# Fitting an antibody to a Tenacibaculum TonB-dependent receptor

How does an antibody cover exposed hydrophobic side chains when acids and bases lie right beside them? This site, on a sequence from a Tenacibaculum TonB-dependent receptor, mixes tyrosine, leucine and valine with glutamate, aspartate and lysine. Burying the first group is generally favorable, while burying the second is costly without polar partners.

The target sequence: MFKKTPFFFLMIFSVALSAQISLKGKVYDEYLDPLPNVSIKSLQSTAATTSTSAGDFTLIIARKLPCIIQVSATGHKKEVIQIKSLDQELNIVLKELK

The starting antibody Fv: VH: QVQLQESGPGLVKPSETLSLTCTVSGFSISLADWHWVRQAPGKGLEWLGVIEEDGDTNYNTPFTSRLTISVDTSKNQFSLKLSSVTAADTAVYYCARSFSGLITHWGQGTLVTVSS VL: EIVLTQSPDFQSVTPKEKVTITCRASQSVSDDLHWYQQKPDQSPKLLIKEASSLKSGIPSRFSGSGSGTDFTLTINSLEAEDAATYYCQQEYNDRLTFGQGTKLEIK

Structure prediction before any mutation:
């Protein structure tokens, strides 16, 4: 006797889109303070997120590397970054405009 | 969010080694440079040295023979050892974080008195 | 060794006056010169980075200028809370130095 019904409900969540990856990281200013509400978006898709009050972000994108992201915040220089691997968390520092 | 807290004995006897620890919370110690700065009572700030994120150290010239700065990444701490102390080493000792040469955050400071 | 010499060592000032503090470096430090404020029994606090860039949250009455060897911190319309000791600090090389400090008192 095989118990497939409960397993299939859980499998829907667990199998969901292994074709996606999570880019995780933290955004800082030049004082190494976390920057909240920083815009992080893919230049190759519509994927976008913002940083938390602790400067954390998670951007969900299609499983394809390298990818190119844009990181921007009011009063700071915009950064365009190529991501080649996921073997470490991203630590991004934005410089102030001037 | 980042906090730097100095700890260690507040009283050290002459000729002994002054030993302090800075505990870093809310930030990974491996991502920045870390300094010790001191201030004798009623005097100005005196830079002692730095340990960089890659482990390289640089000490102020008068202290090169007596000073050791080290890091313990597993505890997210860095430390100061200053050997052969005299009364001239009585000061408030600050730990501090820097990035690209800019000191971004200071600890609260701890007074160390060198007295017999 | 880069020596930073501040002037004056001490100044007693009246509220609302303009205050000028100078910092002279023994050799060029480009714009790698920062200003800190230290109130009694407190840790230093960054005011100005890179000679002239005011840190976010610092009142606009503070300003900095200069490059190379001659630097100035200016407080326009001094407030009572500005009573503190002010330090310049260079990071031009990997051996940081501080000026000797300038103490401001309100009179």
């Amino acid at each position: 006797m095989f118990k497939k019904t409960p397993f299939f409900f859980l499998m829907i969540f667990s199998v969901a889109l292994s074709a996606q990856i999570s880019l995780k990281g933290k955004v800082y200013d030049e004082y190494l303070d976390p920057l909240p509400n920083v815009s992080i978006k893919s230049l190759q898709s519509t994927a976008a997120t913002t940083s938390t009050s602790a400067g954390d972000f998670t951007l969900i994108i299609a499983r394809k590397l390298p990818c190119i992201i844009q990181v921007s915040a009011t009063g700071h220089k915009k950064e365009v970054i190529q991501i080649k691997s996921l073997d470490q968390e991203l630590n991004i520092v934005l410089k102030e405009l001037k | 969010q980042v906090q730097l807290q100095e700890s260690g004995p507040g009283l050290v006897k002459p000729s002994e080694t002054l030993s302090l620890t800075c505990t870093v919370s809310g930030f990974s110690i491996s991502l920045a440079d870390w300094h010790w700065v001191r201030q004798a009572p009623g005097k100005g700030l005196e830079w002692l040295g730095v340990i960089e994120e890659d482990g390289d150290t640089n000490y102020n010239t008068p202290f090169t023979s007596r000073l050791t700065i080290s890091v313990d990444t597993s505890k997210n701490q860095f430390s100061l050892k200053l050997s052969s102390v005299t009364a001239a080493d009585t000061a408030v000792y600050y730990c501090a974080r820097s990035f690209s040469g800019l000191i971004t955050h200071w600890g609260q400071g701890t007074l160390v008195t060198v007295s017999s | 060794e880069i020596v930073l010499t501040q002037s004056p060592d001490f100044q007693s000032v009246t509220p609302k006056e303009k205050v000028t503090i100078t910092c002279r470096a023994s050799q060029s430090v480009s714009d790698d010169l920062h200003w800190y404020q230290q109130k009694p029994d407190q840790s230093p606090k960054l005011l100005i980075k890179e000679a002239s860039s005011l840190k976010s949250g610092i009142p606009s009455r503070f300003s900095g200028s200069g490059s190379g060897t001659d630097f100035t911190l200016t407080i326009n319309s001094l407030e009572a809370e500005d009573a503190a000791t002010y330090y310049c600090q260079q990071e031009y090389n990997d051996r940081l130095t501080f000026g000797q400090g300038t103490k401001l008192e309100i009179k």

All structures and binding outcomes here are computed, not measured. Residues are numbered sequentially along each chain, without an antibody numbering scheme. Each round edits the working design, the best variant so far.

## Round 1

Q: How does a variant with heavy-chain Arg97Phe, Ser98Met and Leu102Lys rank against the starting design?

A: Far below it in predicted binding. Originally, heavy-chain Arg97 hydrogen-bonds to the backbone of target Tyr31 and Leu32 and pairs with Asp33, while heavy-chain Leu102 rests against target Tyr31. The variant cannot be placed reliably, and no single edit can be blamed.

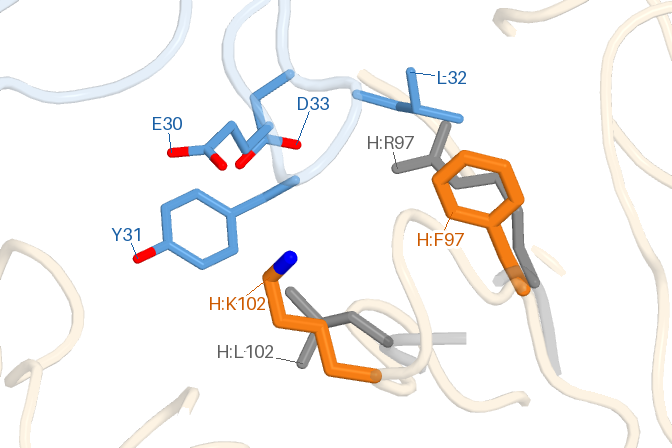
Heavy-chain Arg97Phe and Leu102Lys overlaid on the earlier pose near target Glu30, Tyr31, Leu32 and Asp33, with old side chains gray, new ones orange and target residues blue. Only one of the repeated predictions is pictured each time, with dashes for its possible hydrogen bonds; the text goes by what most predictions agree on, which may be fewer bonds.

## Round 2

Q: Do heavy-chain Arg97Ser, Ser98Arg and Leu102Glu strengthen or weaken the complex?

A: They are predicted to weaken it greatly, leaving no dependable binding mode. Both rounds put a charge where leucine met target Tyr31, which may suit that ring poorly, though the accompanying edits could also be responsible.

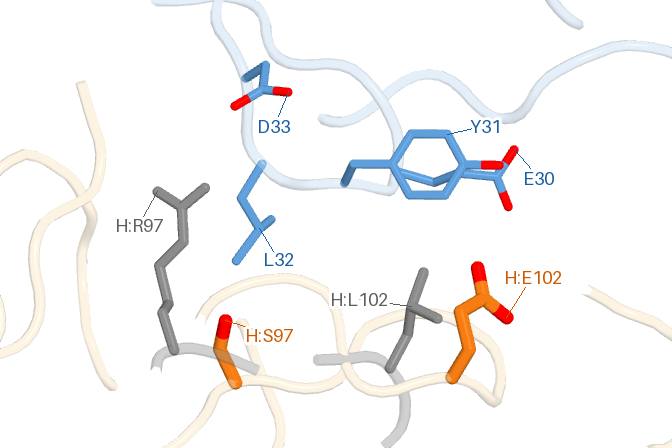
Heavy-chain Arg97Ser and Leu102Glu near target Glu30, Tyr31, Leu32 and Asp33.

## Round 3

Q: Does heavy-chain Phe99Val disrupt association with the target?

A: Yes, severely, in the prediction. This CDR-H3 phenylalanine lies against target Leu32 and Val93. Valine is also hydrophobic but probably too short to span them, and no convincing complex emerges.

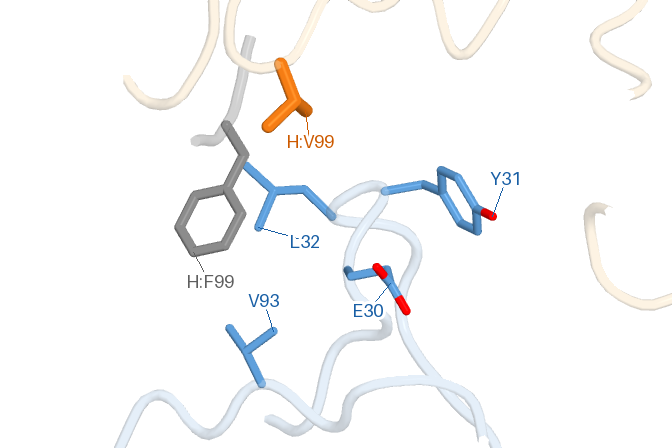
Heavy-chain Phe99Val near target Glu30, Tyr31, Leu32 and Val93.

## Round 4

Q: What is the verdict on heavy-chain Ala32Val with Arg97Glu?

A: No real change in predicted binding, so neither is kept. Both new side chains touch target Leu32, valine more fully than alanine does, but the arginine's hydrogen bonds and salt bridge disappear. Either those bonds are dispensable or the added packing offsets their loss.

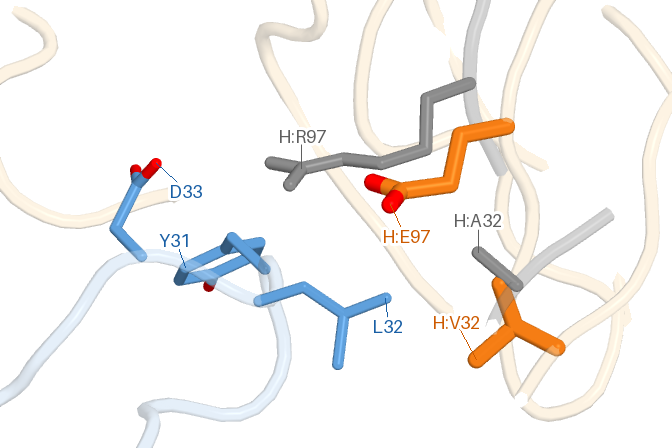
Heavy-chain Arg97Glu and Ala32Val near target Tyr31, Leu32 and Asp33.

## Round 5

Q: Where does light-chain Lys49Glu rank against the working design?

A: Far below it in computed binding. This framework lysine forms a salt bridge with target Glu30 and leans on Tyr31. Reversing its charge probably turns attraction into repulsion, although the variant's geometry is too uncertain to show this.

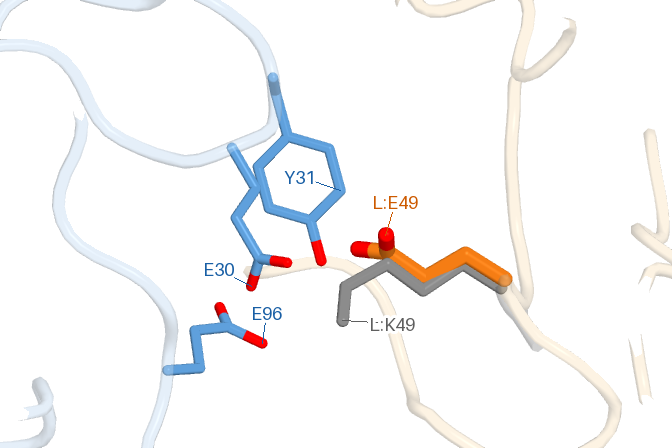
Light-chain Lys49Glu overlaid on the earlier pose near target Glu30, Tyr31 and Glu96.

## Round 6

Q: Do heavy-chain Phe27Trp and Phe99Trp tighten or loosen the complex?

A: They are predicted to tighten it, and both enter the working design. Each ring keeps its partners: target Tyr28 and Leu32 for heavy-chain Trp27, target Leu32 and Val93 for heavy-chain Trp99. The antibody also shifts, so light-chain Asp31 and Glu50 form salt bridges with target Lys98 and Lys95, respectively. The gain may come from broader rings, new charge pairs or both.

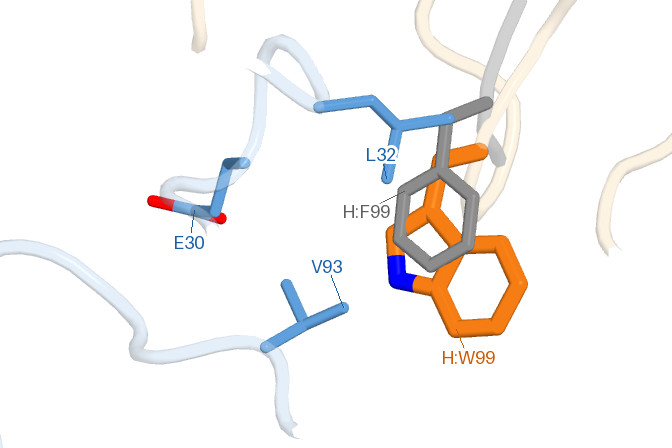
Heavy-chain Phe99Trp near target Glu30, Leu32 and Val93.

## Round 7

Q: Does heavy-chain Leu31Tyr, with light-chain Ser52Val and Lys55Arg, disturb association?

A: Yes, predicted association falls sharply. Beforehand, the leucine only grazes target Asn91, the serine brushes Lys98, and the lysine lies against Tyr31. All the replacements are bulkier, so crowding is plausible, but there is no trustworthy structure to check.

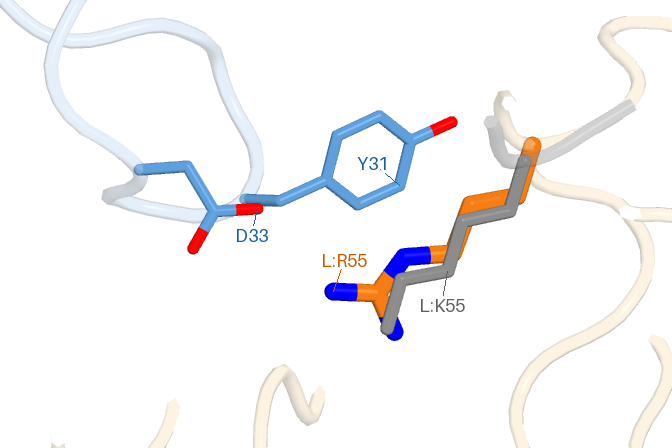
Light-chain Lys55Arg near target Tyr31 and Asp33.

## Round 8

Q: What is the binding verdict on heavy-chain Leu102Phe?

A: Favorable: predicted binding is stronger, and the edit is kept. Leucine contacts target Tyr31, whereas phenylalanine reaches Glu30 as well. A flat aromatic face likely covers this target loop more fully.

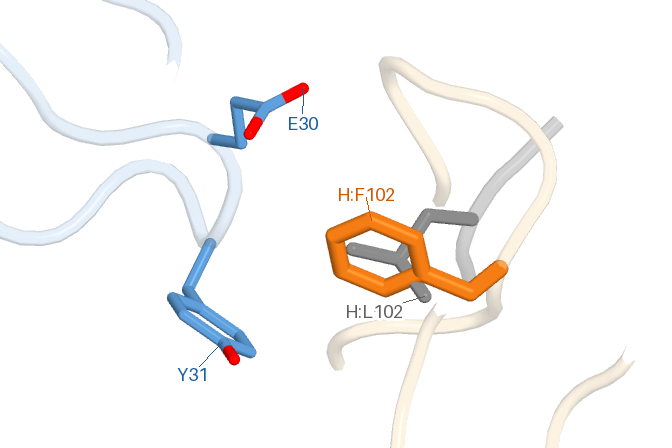
Heavy-chain Leu102Phe near target Glu30 and Tyr31.

## Round 9

Q: How does heavy-chain Trp99Phe compare with the working design?

A: It ranks far lower in predicted binding. Tryptophan covers target Leu32 and Val93, and with phenylalanine the antibody finds no clear placement. Since phenylalanine serves in the starting design, the shifted arrangement may depend on the larger ring.

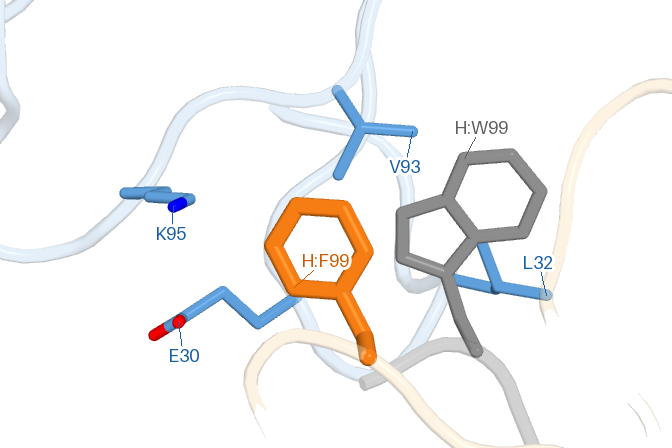
Heavy-chain Trp99Phe near target Glu30, Leu32, Val93 and Lys95.

## Round 10

Q: Do heavy-chain Leu31Gln, Ala32Gly and Trp99Phe together strengthen or weaken the complex?

A: They strengthen the modelled complex, and all are carried forward. Heavy-chain Gln31 hydrogen-bonds to the backbone of target Asn91, which leucine only skims, while heavy-chain Gly32 has no lasting contact. The antibody moves, setting heavy-chain Phe99 against target Glu30, Val93 and Lys95. Heavy-chain Trp27 now reaches target Val93, and heavy-chain Arg97 trades its backbone bond with target Tyr31 for one with Glu30.

Trp99Phe alone fares badly, so the CDR-H1 edits, separately or together, appear to create a setting that suits the smaller ring.

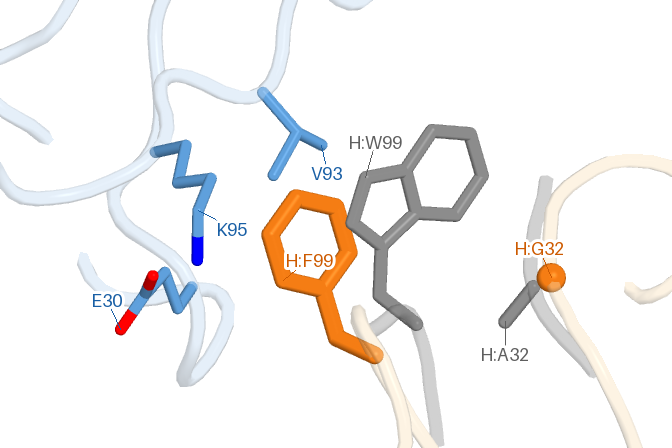
Heavy-chain Trp99Phe and Ala32Gly near target Glu30, Val93 and Lys95, with the old binder overlaid on the new pose.

## Round 11

Q: Does heavy-chain Phe99Tyr, with light-chain Asp31Asn and Ser53Gly, disrupt association?

A: Yes, the predicted loss is large. Neutral asparagine gives up the salt bridge to target Lys98, which the serine scarcely reaches. Tyrosine keeps target Val93 and Lys95 but leaves Glu30, and heavy-chain hydrogen bonds to target Glu30, Asn91 and Lys95 vanish. Lost charge pairing and an awkward hydroxyl are both possible causes.

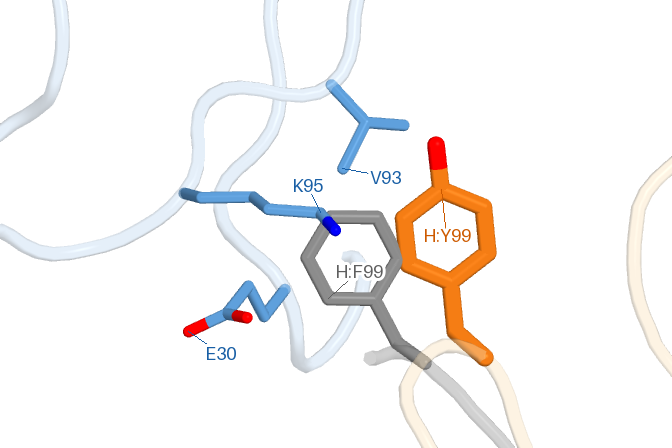
Heavy-chain Phe99Tyr near target Glu30, Val93 and Lys95.

## Round 12

Q: How should we judge heavy-chain Thr104Tyr?

A: Unfavorably: much weaker binding is expected. Either side chain meets target Tyr31, but with tyrosine, heavy-chain Arg97 and Ser100 lose their hydrogen bonds to target Glu30 and Lys95, respectively. The extra bulk may nudge CDR-H3 out of alignment.

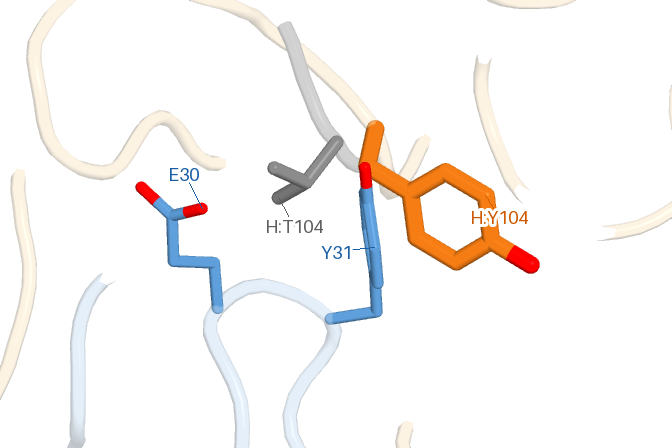
Heavy-chain Thr104Tyr near target Glu30 and Tyr31.

## Round 13

Q: Where does heavy-chain Arg97Phe, with light-chain Lys49Arg and Lys55Arg, rank?

A: Below the working design in predicted binding. The light-chain arginines preserve the salt bridges to target Glu30 and Glu96 and the contact with Tyr31. Phenylalanine stays against target Leu32, but its ring cannot hydrogen-bond to the Glu30 backbone. Heavy-chain His105 also loses its bond to the target Tyr31 backbone, and new contacts elsewhere apparently do not compensate.

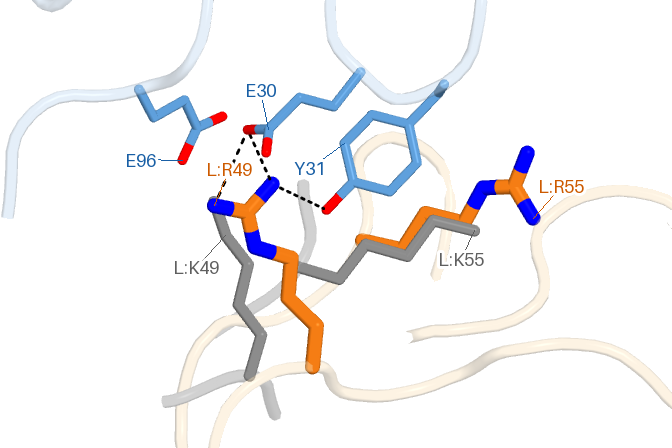
Light-chain Lys49Arg and Lys55Arg near target Glu30, Tyr31 and Glu96.

## Round 14

Q: Does light-chain Glu50His strengthen or weaken the complex?

A: It weakens the computed complex. This CDR-L2 glutamate pairs with target Lys95 and uses its backbone to hydrogen-bond to Lys98. Histidine maintains neither, suggesting that negative charge matters beside these lysines.

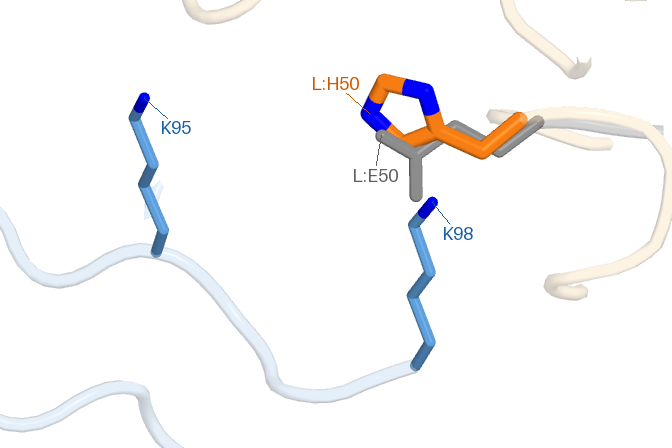
Light-chain Glu50His near target Lys95 and Lys98.

## Round 15

Q: Do heavy-chain Trp27Met and Ser100Arg interfere with association?

A: Yes, predicted binding drops steeply. The tryptophan spans target Tyr28, Leu32, Asn91 and Val93, and the serine hydrogen-bonds to Lys95. Methionine offers less surface and arginine could repel that lysine, but both explanations remain guesses without a reliable structure.

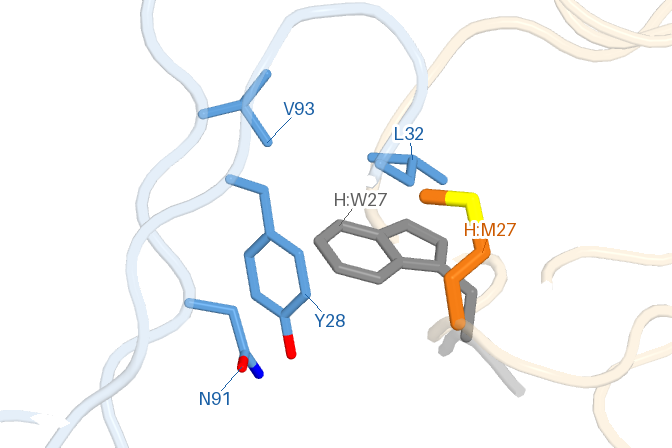
Heavy-chain Trp27Met overlaid on the earlier pose near target Tyr28, Leu32, Asn91 and Val93.

## Round 16

Q: What is the verdict on heavy-chain Trp27Gln and Gln31Ser with light-chain Ser52Asp?

A: Unfavorable, with far weaker predicted binding. Heavy-chain Gln27 retains target Tyr28 and Leu32 but not Asn91 or Val93, and the shorter heavy-chain Ser31 loses the bond to the target Asn91 backbone. The aspartate gains a salt bridge to target Lys98, seemingly too little to repay those losses.

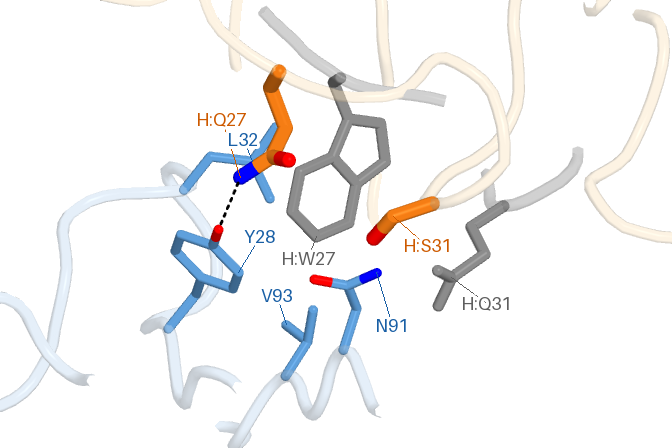
Heavy-chain Trp27Gln and Gln31Ser near target Tyr28, Leu32, Asn91 and Val93.

## Round 17

Q: How does heavy-chain Trp27Phe with light-chain Lys55Met rank against the working design?

A: Far below it in computed binding, with no settled orientation. Phenylalanine may be too small for the patch that tryptophan covers, while methionine removes a positive charge beside target Tyr31. Their effects cannot be separated.

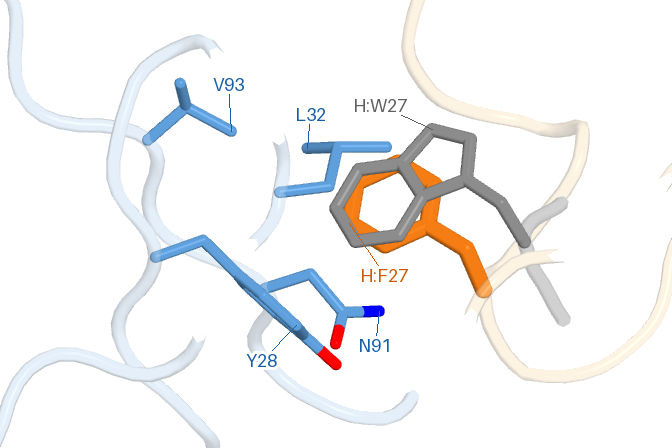
Heavy-chain Trp27Phe near target Tyr28, Leu32, Asn91 and Val93.

## Round 18

Q: Do heavy-chain Gln31Asn and light-chain Lys49Arg make the complex stronger or weaker?

A: Much weaker, by prediction. Arginine keeps the salt bridges to target Glu30 and Glu96, but asparagine, one methylene shorter than glutamine, misses the bond to the target Asn91 backbone. Heavy-chain Ser100 also releases target Lys95. Side-chain reach may matter even when the chemistry is conserved.

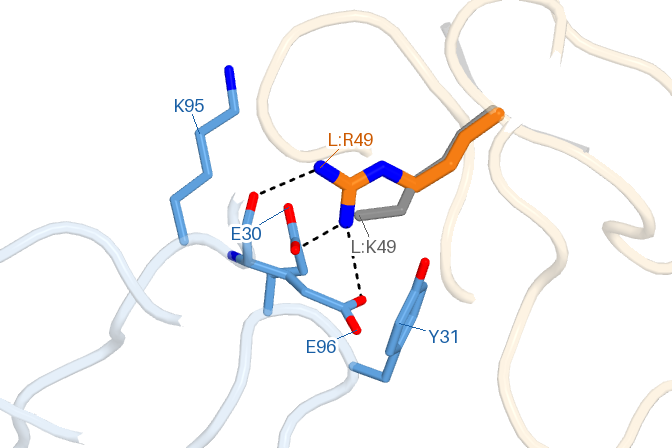
Light-chain Lys49Arg near target Glu30, Tyr31, Lys95 and Glu96.

## What this target wants

The best design overall comes from round 10: VH: QVQLQESGPGLVKPSETLSLTCTVSGWSISQGDWHWVRQAPGKGLEWLGVIEEDGDTNYNTPFTSRLTISVDTSKNQFSLKLSSVTAADTAVYYCARSFSGFITHWGQGTLVTVSS VL: EIVLTQSPDFQSVTPKEKVTITCRASQSVSDDLHWYQQKPDQSPKLLIKEASSLKSGIPSRFSGSGSGTDFTLTINSLEAEDAATYYCQQEYNDRLTFGQGTKLEIK

It differs from the start by heavy-chain Phe27Trp, Leu31Gln, Ala32Gly and Leu102Phe. Its predicted binding is far better, and the interface is modelled with moderate confidence.

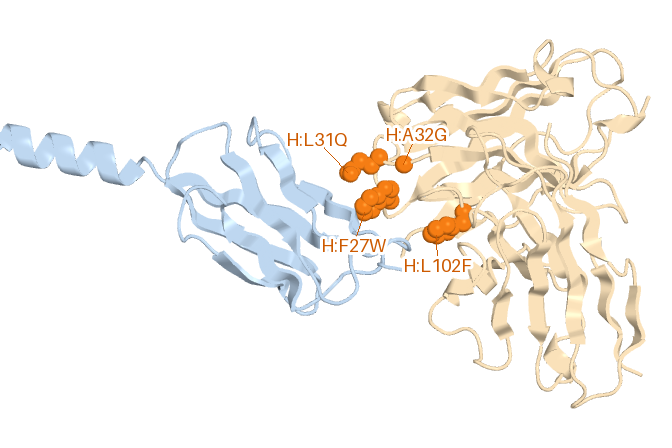
The final complex, with the target pale blue, the binder pale orange and side chains that differ from the start as orange spheres.

On the heavy chain, the predictions favor aromatic cover: Trp27 across target Tyr28, Leu32, Asn91 and Val93, and a ring at position 99 over target Val93, its best size depending on CDR-H1. Phenylalanine is preferred to leucine at position 102, though it is not a main contact in the final arrangement. Heavy-chain Gln31, Arg97 and His105 hydrogen-bond to the target backbone at Asn91, Glu30 and Tyr31, respectively. The small heavy-chain Ser100 and Thr104 fit beside target Lys95 and Tyr31.

On the light chain, they favor complementary charges: Lys49 facing target Glu30 and Glu96, Glu50 facing target Lys95, and Asp31 facing target Lys98. Light-chain Lys55 adds packing against target Tyr31.

The clearest predicted penalties, each seen in a lone edit, come from valine at heavy-chain 99, tyrosine at heavy-chain 104, reversed charge at light-chain 49 and histidine in place of the acid at light-chain 50. Combined edits also caution against shrinking heavy-chain Trp27 or Gln31, or placing a charge at heavy-chain 102.